# Side-chain substitutions in a nanobody against an Actinomycetospora DUF1330 protein

Target, a DUF1330 domain-containing protein from Actinomycetospora: MPYTHLDPRRLHAIDGVPTGEPVTMLNLVRFREQADYGPDSSHEPCSGRTAYLERYVPAFRAIAPTFGGASPVYLGDAHDLLVGPDDERWDLVALMRYPDLPSLQAFLDDERYLREAAPHRVAALADWRFQVTSAR

Starting nanobody (VHH): EVQLVESGGGLVQAGGSLRLSCAASGFTVSDYAMYWYRQAPGKEREWVAAILKDGGTAYADSVKGRFTISRDNSKNTVYLQMNSLKPEDTAVYYCNVKLEEEDGTYRRYWGQGTQVTVSS

The predicted pose of the binder on its target:
Amino acid sequence: MPYTHLDPRRLHAIDGVPTGEPVTMLNLVRFREQADYGPDSSHEPCSGRTAYLERYVPAFRAIAPTFGGASPVYLGDAHDLLVGPDDERWDLVALMRYPDLPSLQAFLDDERYLREAAPHRVAALADWRFQVTSAR
Amino acid sequence: EVQLVESGGGLVQAGGSLRLSCAASGFTVSDYAMYWYRQAPGKEREWVAAILKDGGTAYADSVKGRFTISRDNSKNTVYLQMNSLKPEDTAVYYCNVKLEEEDGTYRRYWGQGTQVTVSS
Repeated sequence: MPYTHLDPRRLHAIDGVPTGEPVTMLNLVRFREQADYGPDSSHEPCSGRTAYLERYVPAFRAIAPTFGGASPVYLGDAHDLLVGPDDERWDLVALMRYPDLPSLQAFLDDERYLREAAPHRVAALADWRFQVTSAR
Repeated sequence: EVQLVESGGGLVQAGGSLRLSCAASGFTVSDYAMYWYRQAPGKEREWVAAILKDGGTAYADSVKGRFTISRDNSKNTVYLQMNSLKPEDTAVYYCNVKLEEEDGTYRRYWGQGTQVTVSS
């Protein structure tokens, strides 16, 4: 079952992250062949990959500095899934470091992020995993 | 009925201080993340500070070290202590909360705002 929306209940129930420490978010994403903005979109049609890389990422980068920024720790094309369900596949892996949990939560709840960035991510992704981590 | 009422704004000279209050009703402030935003004339509303339900805080880079968000659960009120004020801090300041509705969706509620004017 595809998962493409961030549930605000999960965002605000995160537990076990050390106070004041950076948070690194693991992203596994799979792009739609065609981005899906819904029936009332004014956006020019494009692939999911284009919507993500050329619309979501720039909007993300414009907003993130207000919240202390987000640094790529790792960005890579995903290839074969050697252990997992036969029909599971991913296109991109990103590890993104945020200054601390409150900054991450404020960013993902931000009015501008939700208006200007999140719609492109929702349109672009066929599936998504968004795992909270902290350094060992 | 959910209400947020900001107060404590006013005119202050650069370098001065103000404390804003956001009195909440219809929900418990300690159960939700609470936010301060501000809007200067001709600009978009921008995030300033957050206090999360576990007490964790976050601040916009432009106010870090000068502003402090806090809450008093006994008064159901969130505060923004603003020190070392600059003319660039001139704006209407709003508090807001995102609450879960009966249908499982979330709605953002805003106060009416309080004007802060910092003279040079």

The site on the target is mostly helical. It includes P8, R9 and H12, the stretch from P65 to G68, and much of the segment from P102 to E116, which combines nonpolar side chains with the acidic run D109, D110 and E111. Numbering is sequential along each chain, with no antibody scheme applied. All structures and outcomes come from a prediction model's assessment of the interface, and none is measured.

## L52M

Replacing leucine with methionine in CDR2 is predicted to impair binding. The model cannot place either the starting nanobody or this candidate reliably on the target, so no contact explains the difference. The starting sequence remains the working design.

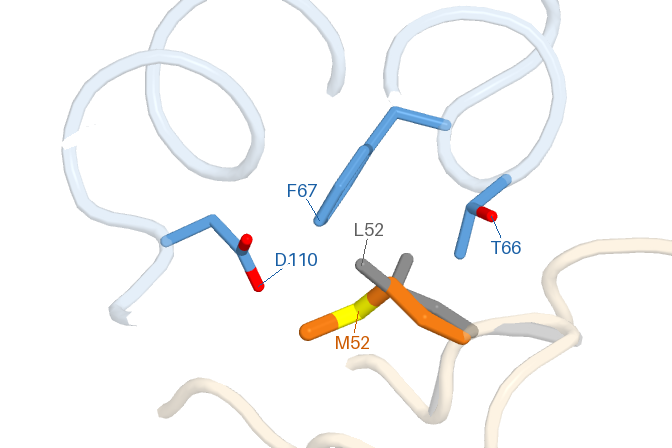
L52M with target T66, F67 and D110, the old binder laid onto the new pose; the old side chain is gray, the new one orange and the target's residues blue. Each close-up shows one of several predicted models, with close polar atoms joined by dashes; the discussion ignores those that don't recur across predictions.

## Y59T

With threonine in place of this CDR2 tyrosine, computed binding goes up, and the candidate becomes the working design. The tyrosine version has no dependable pose, and T59 makes no persistent contact with the target, so the benefit may be indirect.

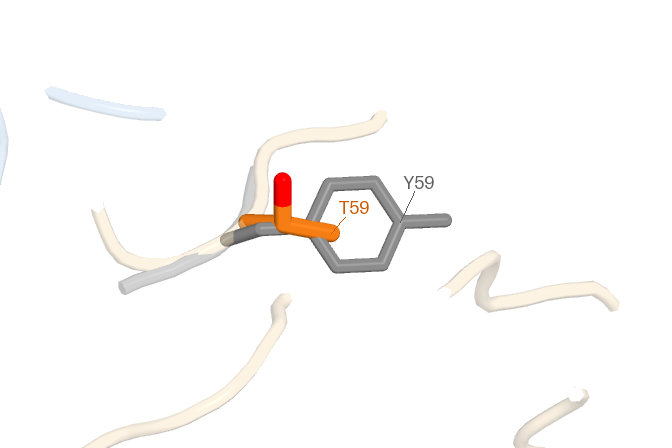
Y59T, with no target residue near enough to be drawn.

## K98R

Exchanging lysine for arginine in CDR3 is expected to enhance affinity greatly, and the substitution is carried forward. K98 already forms a salt bridge with target D109. R98 keeps it and also packs against target D109 and L114, while binder W110 gains a contact with target E111. Since the charge is unchanged, the gain plausibly comes from arginine's longer reach and flat guanidinium group, which can pair with a carboxylate while lying against neighbouring side chains.

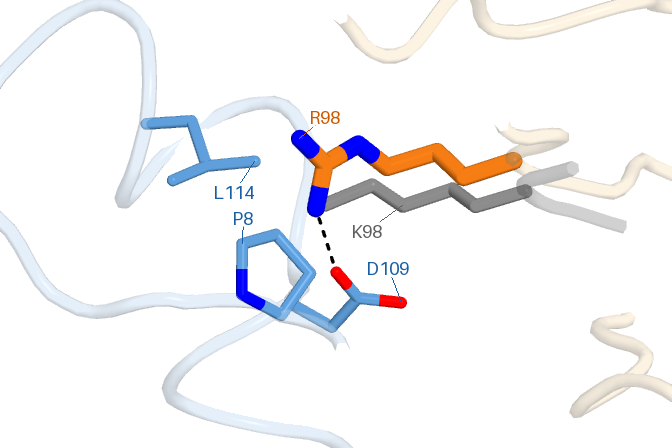
K98R with target P8, D109 and L114.

## A58P

Proline at this CDR2 position scores far below the working design. A58 rests against target P102 and S103, whereas the proline candidate has no reliable placement. The ring adds bulk and restricts the backbone, which may spoil a close fit suited to alanine.

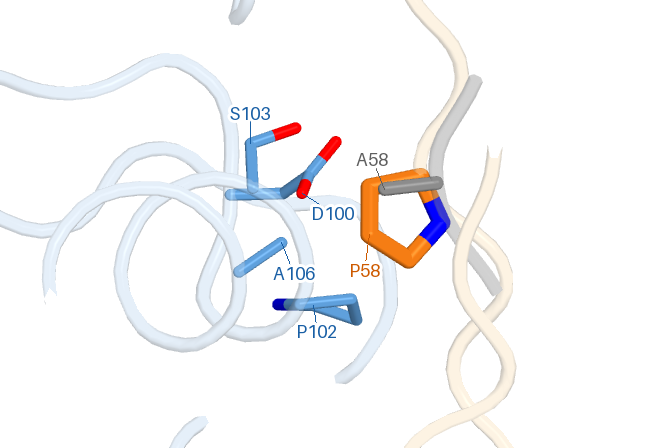
A58P laid onto the earlier pose, with target D100, P102, S103 and A106.

## R108N

Computed binding drops sharply when this CDR3 arginine becomes asparagine. R108 donates a hydrogen bond to the backbone of target D109 and lies against target E111. Asparagine is neutral and probably too short to do either, and the pose becomes uncertain.

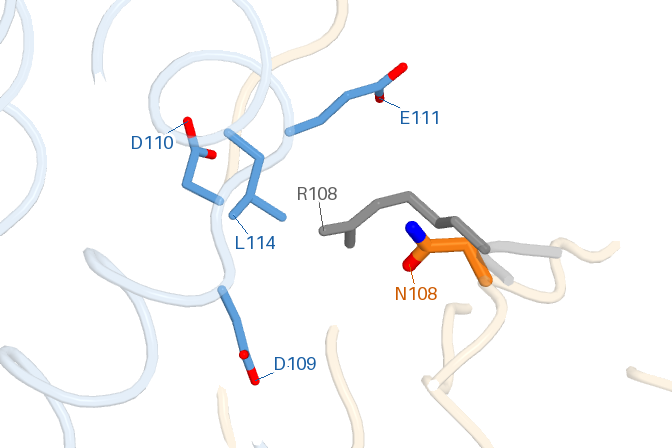
R108N with target D109, D110, E111 and L114.

## L52K

Lysine at CDR2 position 52 is predicted to impair binding severely. L52 packs against target P102 and Q105, but with lysine the model finds no convincing complex. A likely reason is the cost of bringing a charged amine against two uncharged residues.

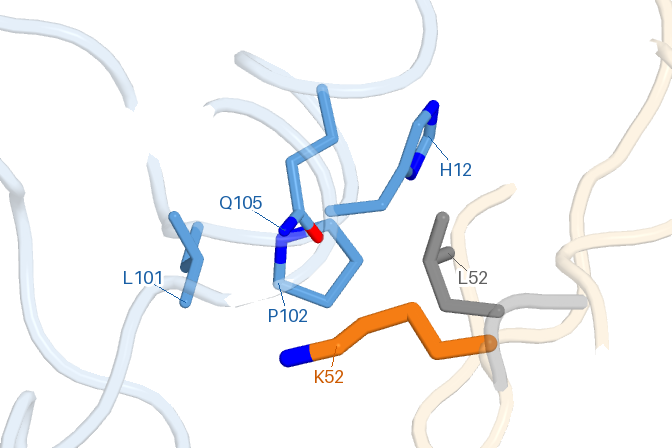
L52K with target H12, L101, P102 and Q105.

## T59N

Changing the CDR2 threonine to asparagine is expected to reduce affinity greatly, so T59 stays. It only grazes target T66 in the working design, yet the candidate loses its well-defined pose. So light a contact does not explain a loss of this size.

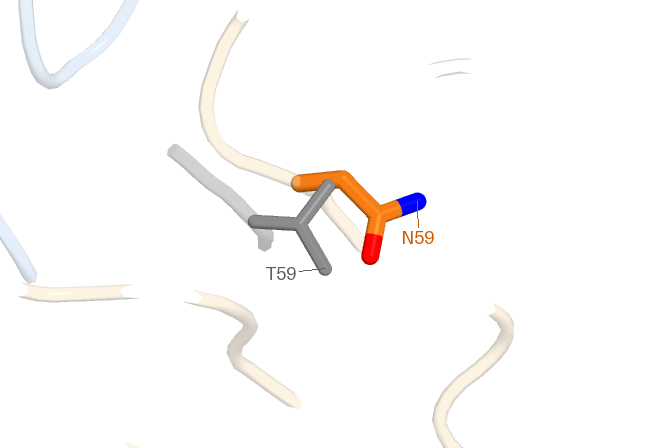
T59N, with no target residue within drawing distance.

## L52M with T59 and R98

Methionine at position 52, now alongside T59 and R98, scores above the working design and is kept. Like leucine, it packs against target P102 and Q105, and it also reaches target A106. A flexible, uncharged chain seems to follow this helical surface well.

The same substitution scores below leucine in the starting sequence. One reading is that the extra reach pays off only once the rest of the binder holds a defined pose.

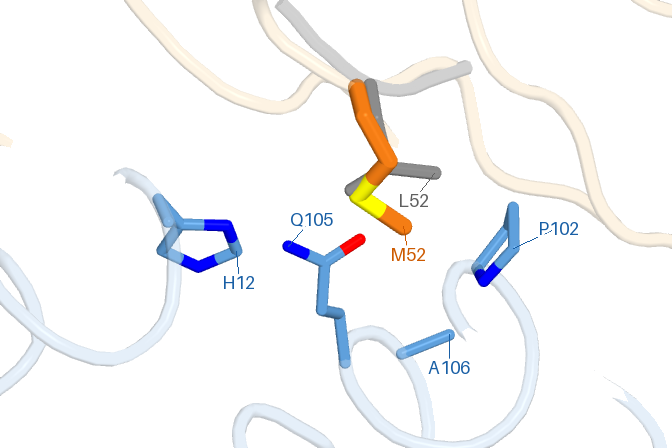
L52M with target H12, P102, Q105 and A106.

## K53P

Computed binding falls steeply with proline in place of this CDR2 lysine. K53 makes only glancing contact with target H12, and the candidate cannot be placed with confidence. Proline may distort the loop immediately beside binder M52, which could matter more than the lost contact.

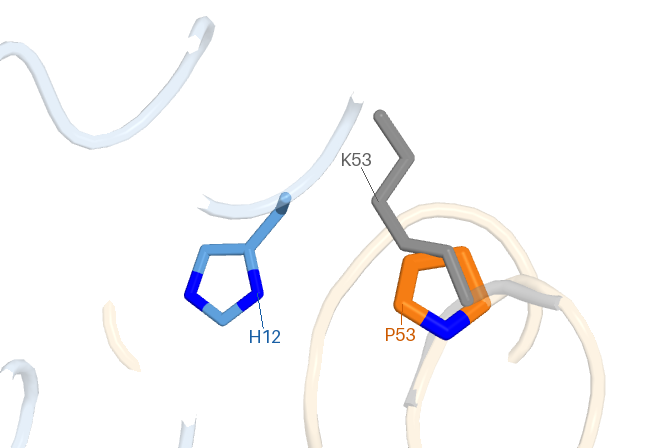
K53P laid onto the earlier pose, with target H12.

## E100R

This charge reversal in CDR3 is predicted to impair binding strongly. E100 forms a salt bridge with target R9, while R100 puts a positive charge close to that same arginine. Attraction giving way to repulsion is the likely cause, and the working design keeps its glutamate.

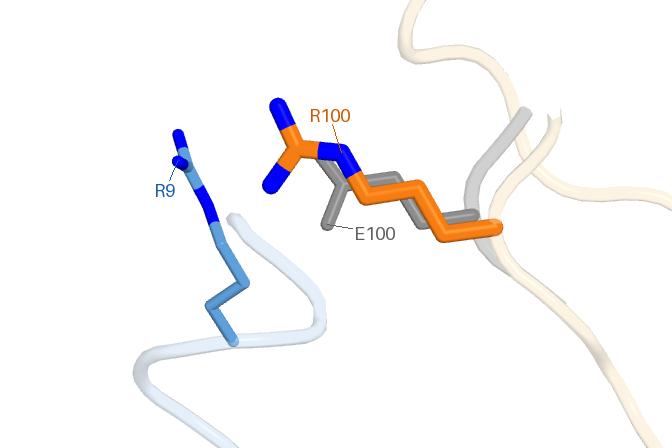
E100R with target R9.

## R98T

Threonine at CDR3 position 98 is expected to reduce affinity by a wide margin. R98 pairs with target D109 and packs against target L114; with threonine, no dependable pose emerges. A short, neutral side chain cannot form the salt bridge and probably falls short of the leucine.

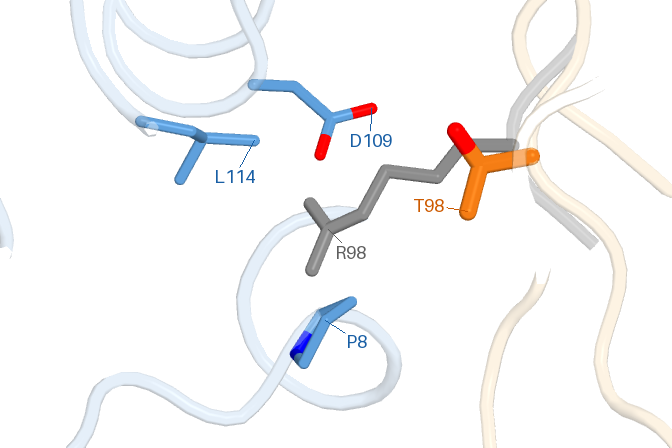
R98T laid onto the earlier pose, with target P8, D109 and L114.

## T57K

The candidate with lysine at CDR2 position 57 scores far below the working design. T57 just brushes target P102, and K57 finds no lasting partner on the target. This small change in contacts leaves the large loss unexplained.

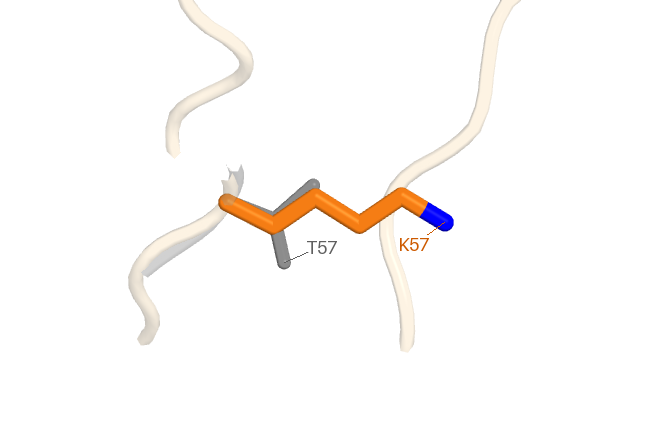
T57K, the old binder laid onto the new pose, with no target residue close enough to be drawn.

## A58Q

Glutamine in place of the CDR2 alanine is predicted to weaken binding greatly. The packing of A58 against target P102 and S103 gives way to an uncertain pose. Glutamine lacks proline's backbone constraint yet also fares badly, which suggests there is little room here for more than a methyl group.

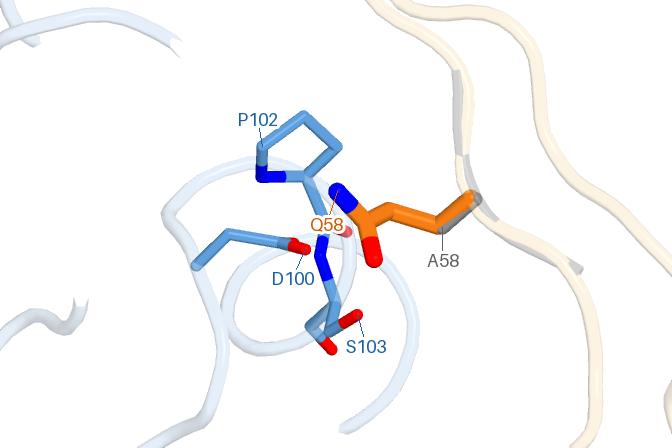
A58Q laid onto the earlier pose, with target D100, P102 and S103.

## R98N

With asparagine at CDR3 position 98, computed binding goes down sharply. The salt bridge to target D109 and the contact with target L114 disappear, the pose shifts, and N98 lies against target P99 instead. Together with the threonine result, this suggests that a long, positive side chain here helps locate the whole nanobody.

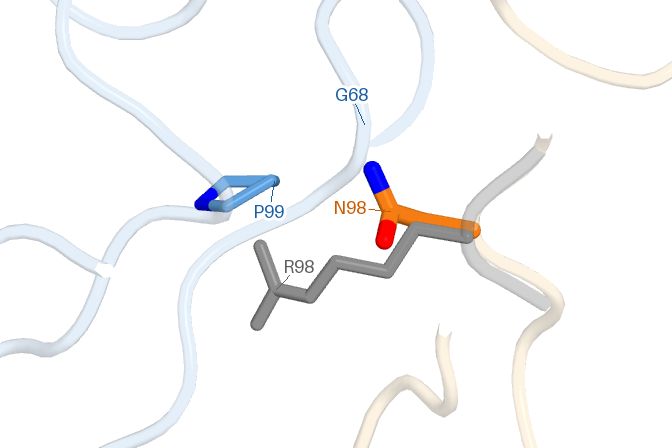
R98N with target G68 and P99, the old binder laid onto the new pose.

## Y106F

Removing the hydroxyl from this CDR3 tyrosine is expected to reduce affinity markedly. Binder Y106 packs against target P8, whereas F106 meets target E54, outside the site. No hydrogen bond from the hydroxyl to the target is seen, so the contacts do not show why it matters so much.

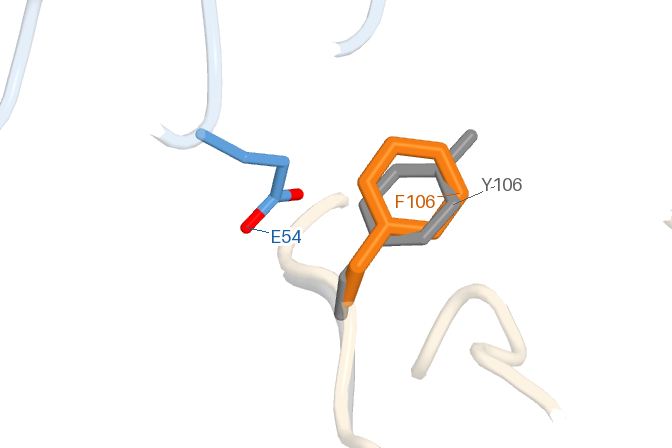
Y106F with target E54, the old binder laid onto the new pose.

## T57D

Aspartate at CDR2 position 57 brings a large fall in computed binding. T57 has only marginal contact with target P102, but the aspartate candidate has no trustworthy pose. Since both charges fare badly, the position may disfavour charge in general, or threonine's branched shape may support the local backbone.

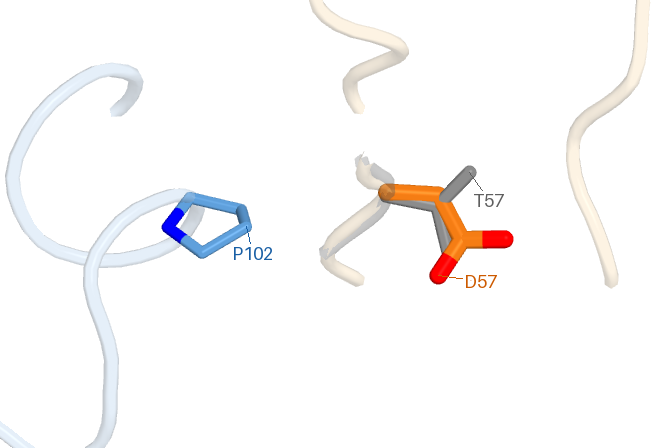
T57D laid onto the earlier pose, with target P102.

## R108K

Lysine at CDR3 position 108 scores far below arginine. R108 hydrogen-bonds to the backbone of target D109 and packs against target E111, while the lysine candidate has no clear placement despite carrying the same charge. As asparagine also fares poorly, the shape and hydrogen-bonding geometry of the guanidinium group probably matter here.

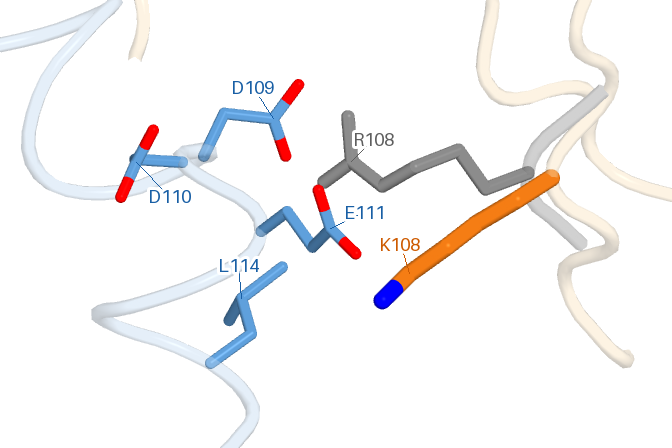
R108K laid onto the earlier pose, with target D109, D110, E111 and L114.

## The final design: L52M, Y59T and K98R

Best design: EVQLVESGGGLVQAGGSLRLSCAASGFTVSDYAMYWYRQAPGKEREWVAAIMKDGGTATADSVKGRFTISRDNSKNTVYLQMNSLKPEDTAVYYCNVRLEEEDGTYRRYWGQGTQVTVSS

With these three substitutions, the nanobody scores far above the starting sequence and has a confidently predicted interface.

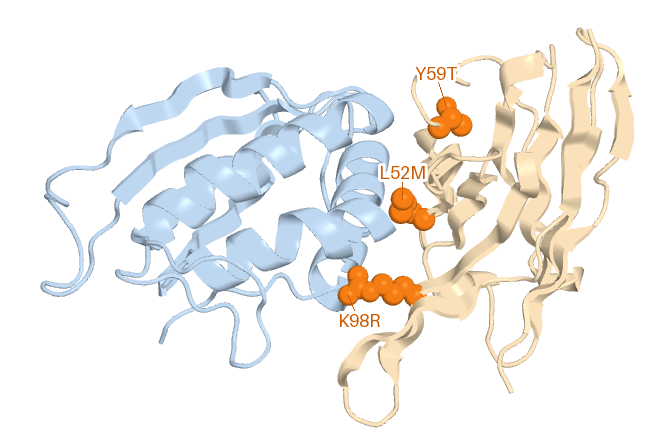
The whole final complex, with the target pale blue, the binder pale orange and the side chains from L52M, Y59T and K98R as orange spheres.

## What the target wants from a binder

The predictions favour a binder that surrounds the target's acidic run with arginines and aromatic rings. Target D109 takes a salt bridge from binder R98, a hydrogen bond from binder Y35 and, at its backbone, another from binder R108. Binder Y37 hydrogen-bonds to target D110 and the backbone of target E111. That glutamate also pairs with binder R45 and packs against binder R108 and W110. Arginine is preferred to lysine at both 98 and 108, so positive charge alone appears insufficient.

Basic residues of the target meet glutamates: binder E100 pairs with target R9, and binder E44 with target R115, although it also lies near the like charge of target E116.

Elsewhere the predictions favour uncharged side chains of suitable size: methionine at binder position 52 against target P102, Q105 and A106, alanine at 58 against target P102 and S103, and tyrosine at binder position 106 against target P8. Binder W47 covers target T66, F67 and A106, and binder D61 makes a backbone-to-backbone hydrogen bond with target T66. The roles of binder Y35 and the framework residues rest on modelled contacts alone, since no candidate changes them.

The substitutions to avoid, by these predictions, are short neutral residues at binder positions 98 and 108, positive charge at 52 or 100, either charge at 57, added bulk at 58, proline at 53 and phenylalanine at 106. Threonine is favoured at both 57 and 59 despite scant contact, so a residue that hardly meets the target is not necessarily free to change.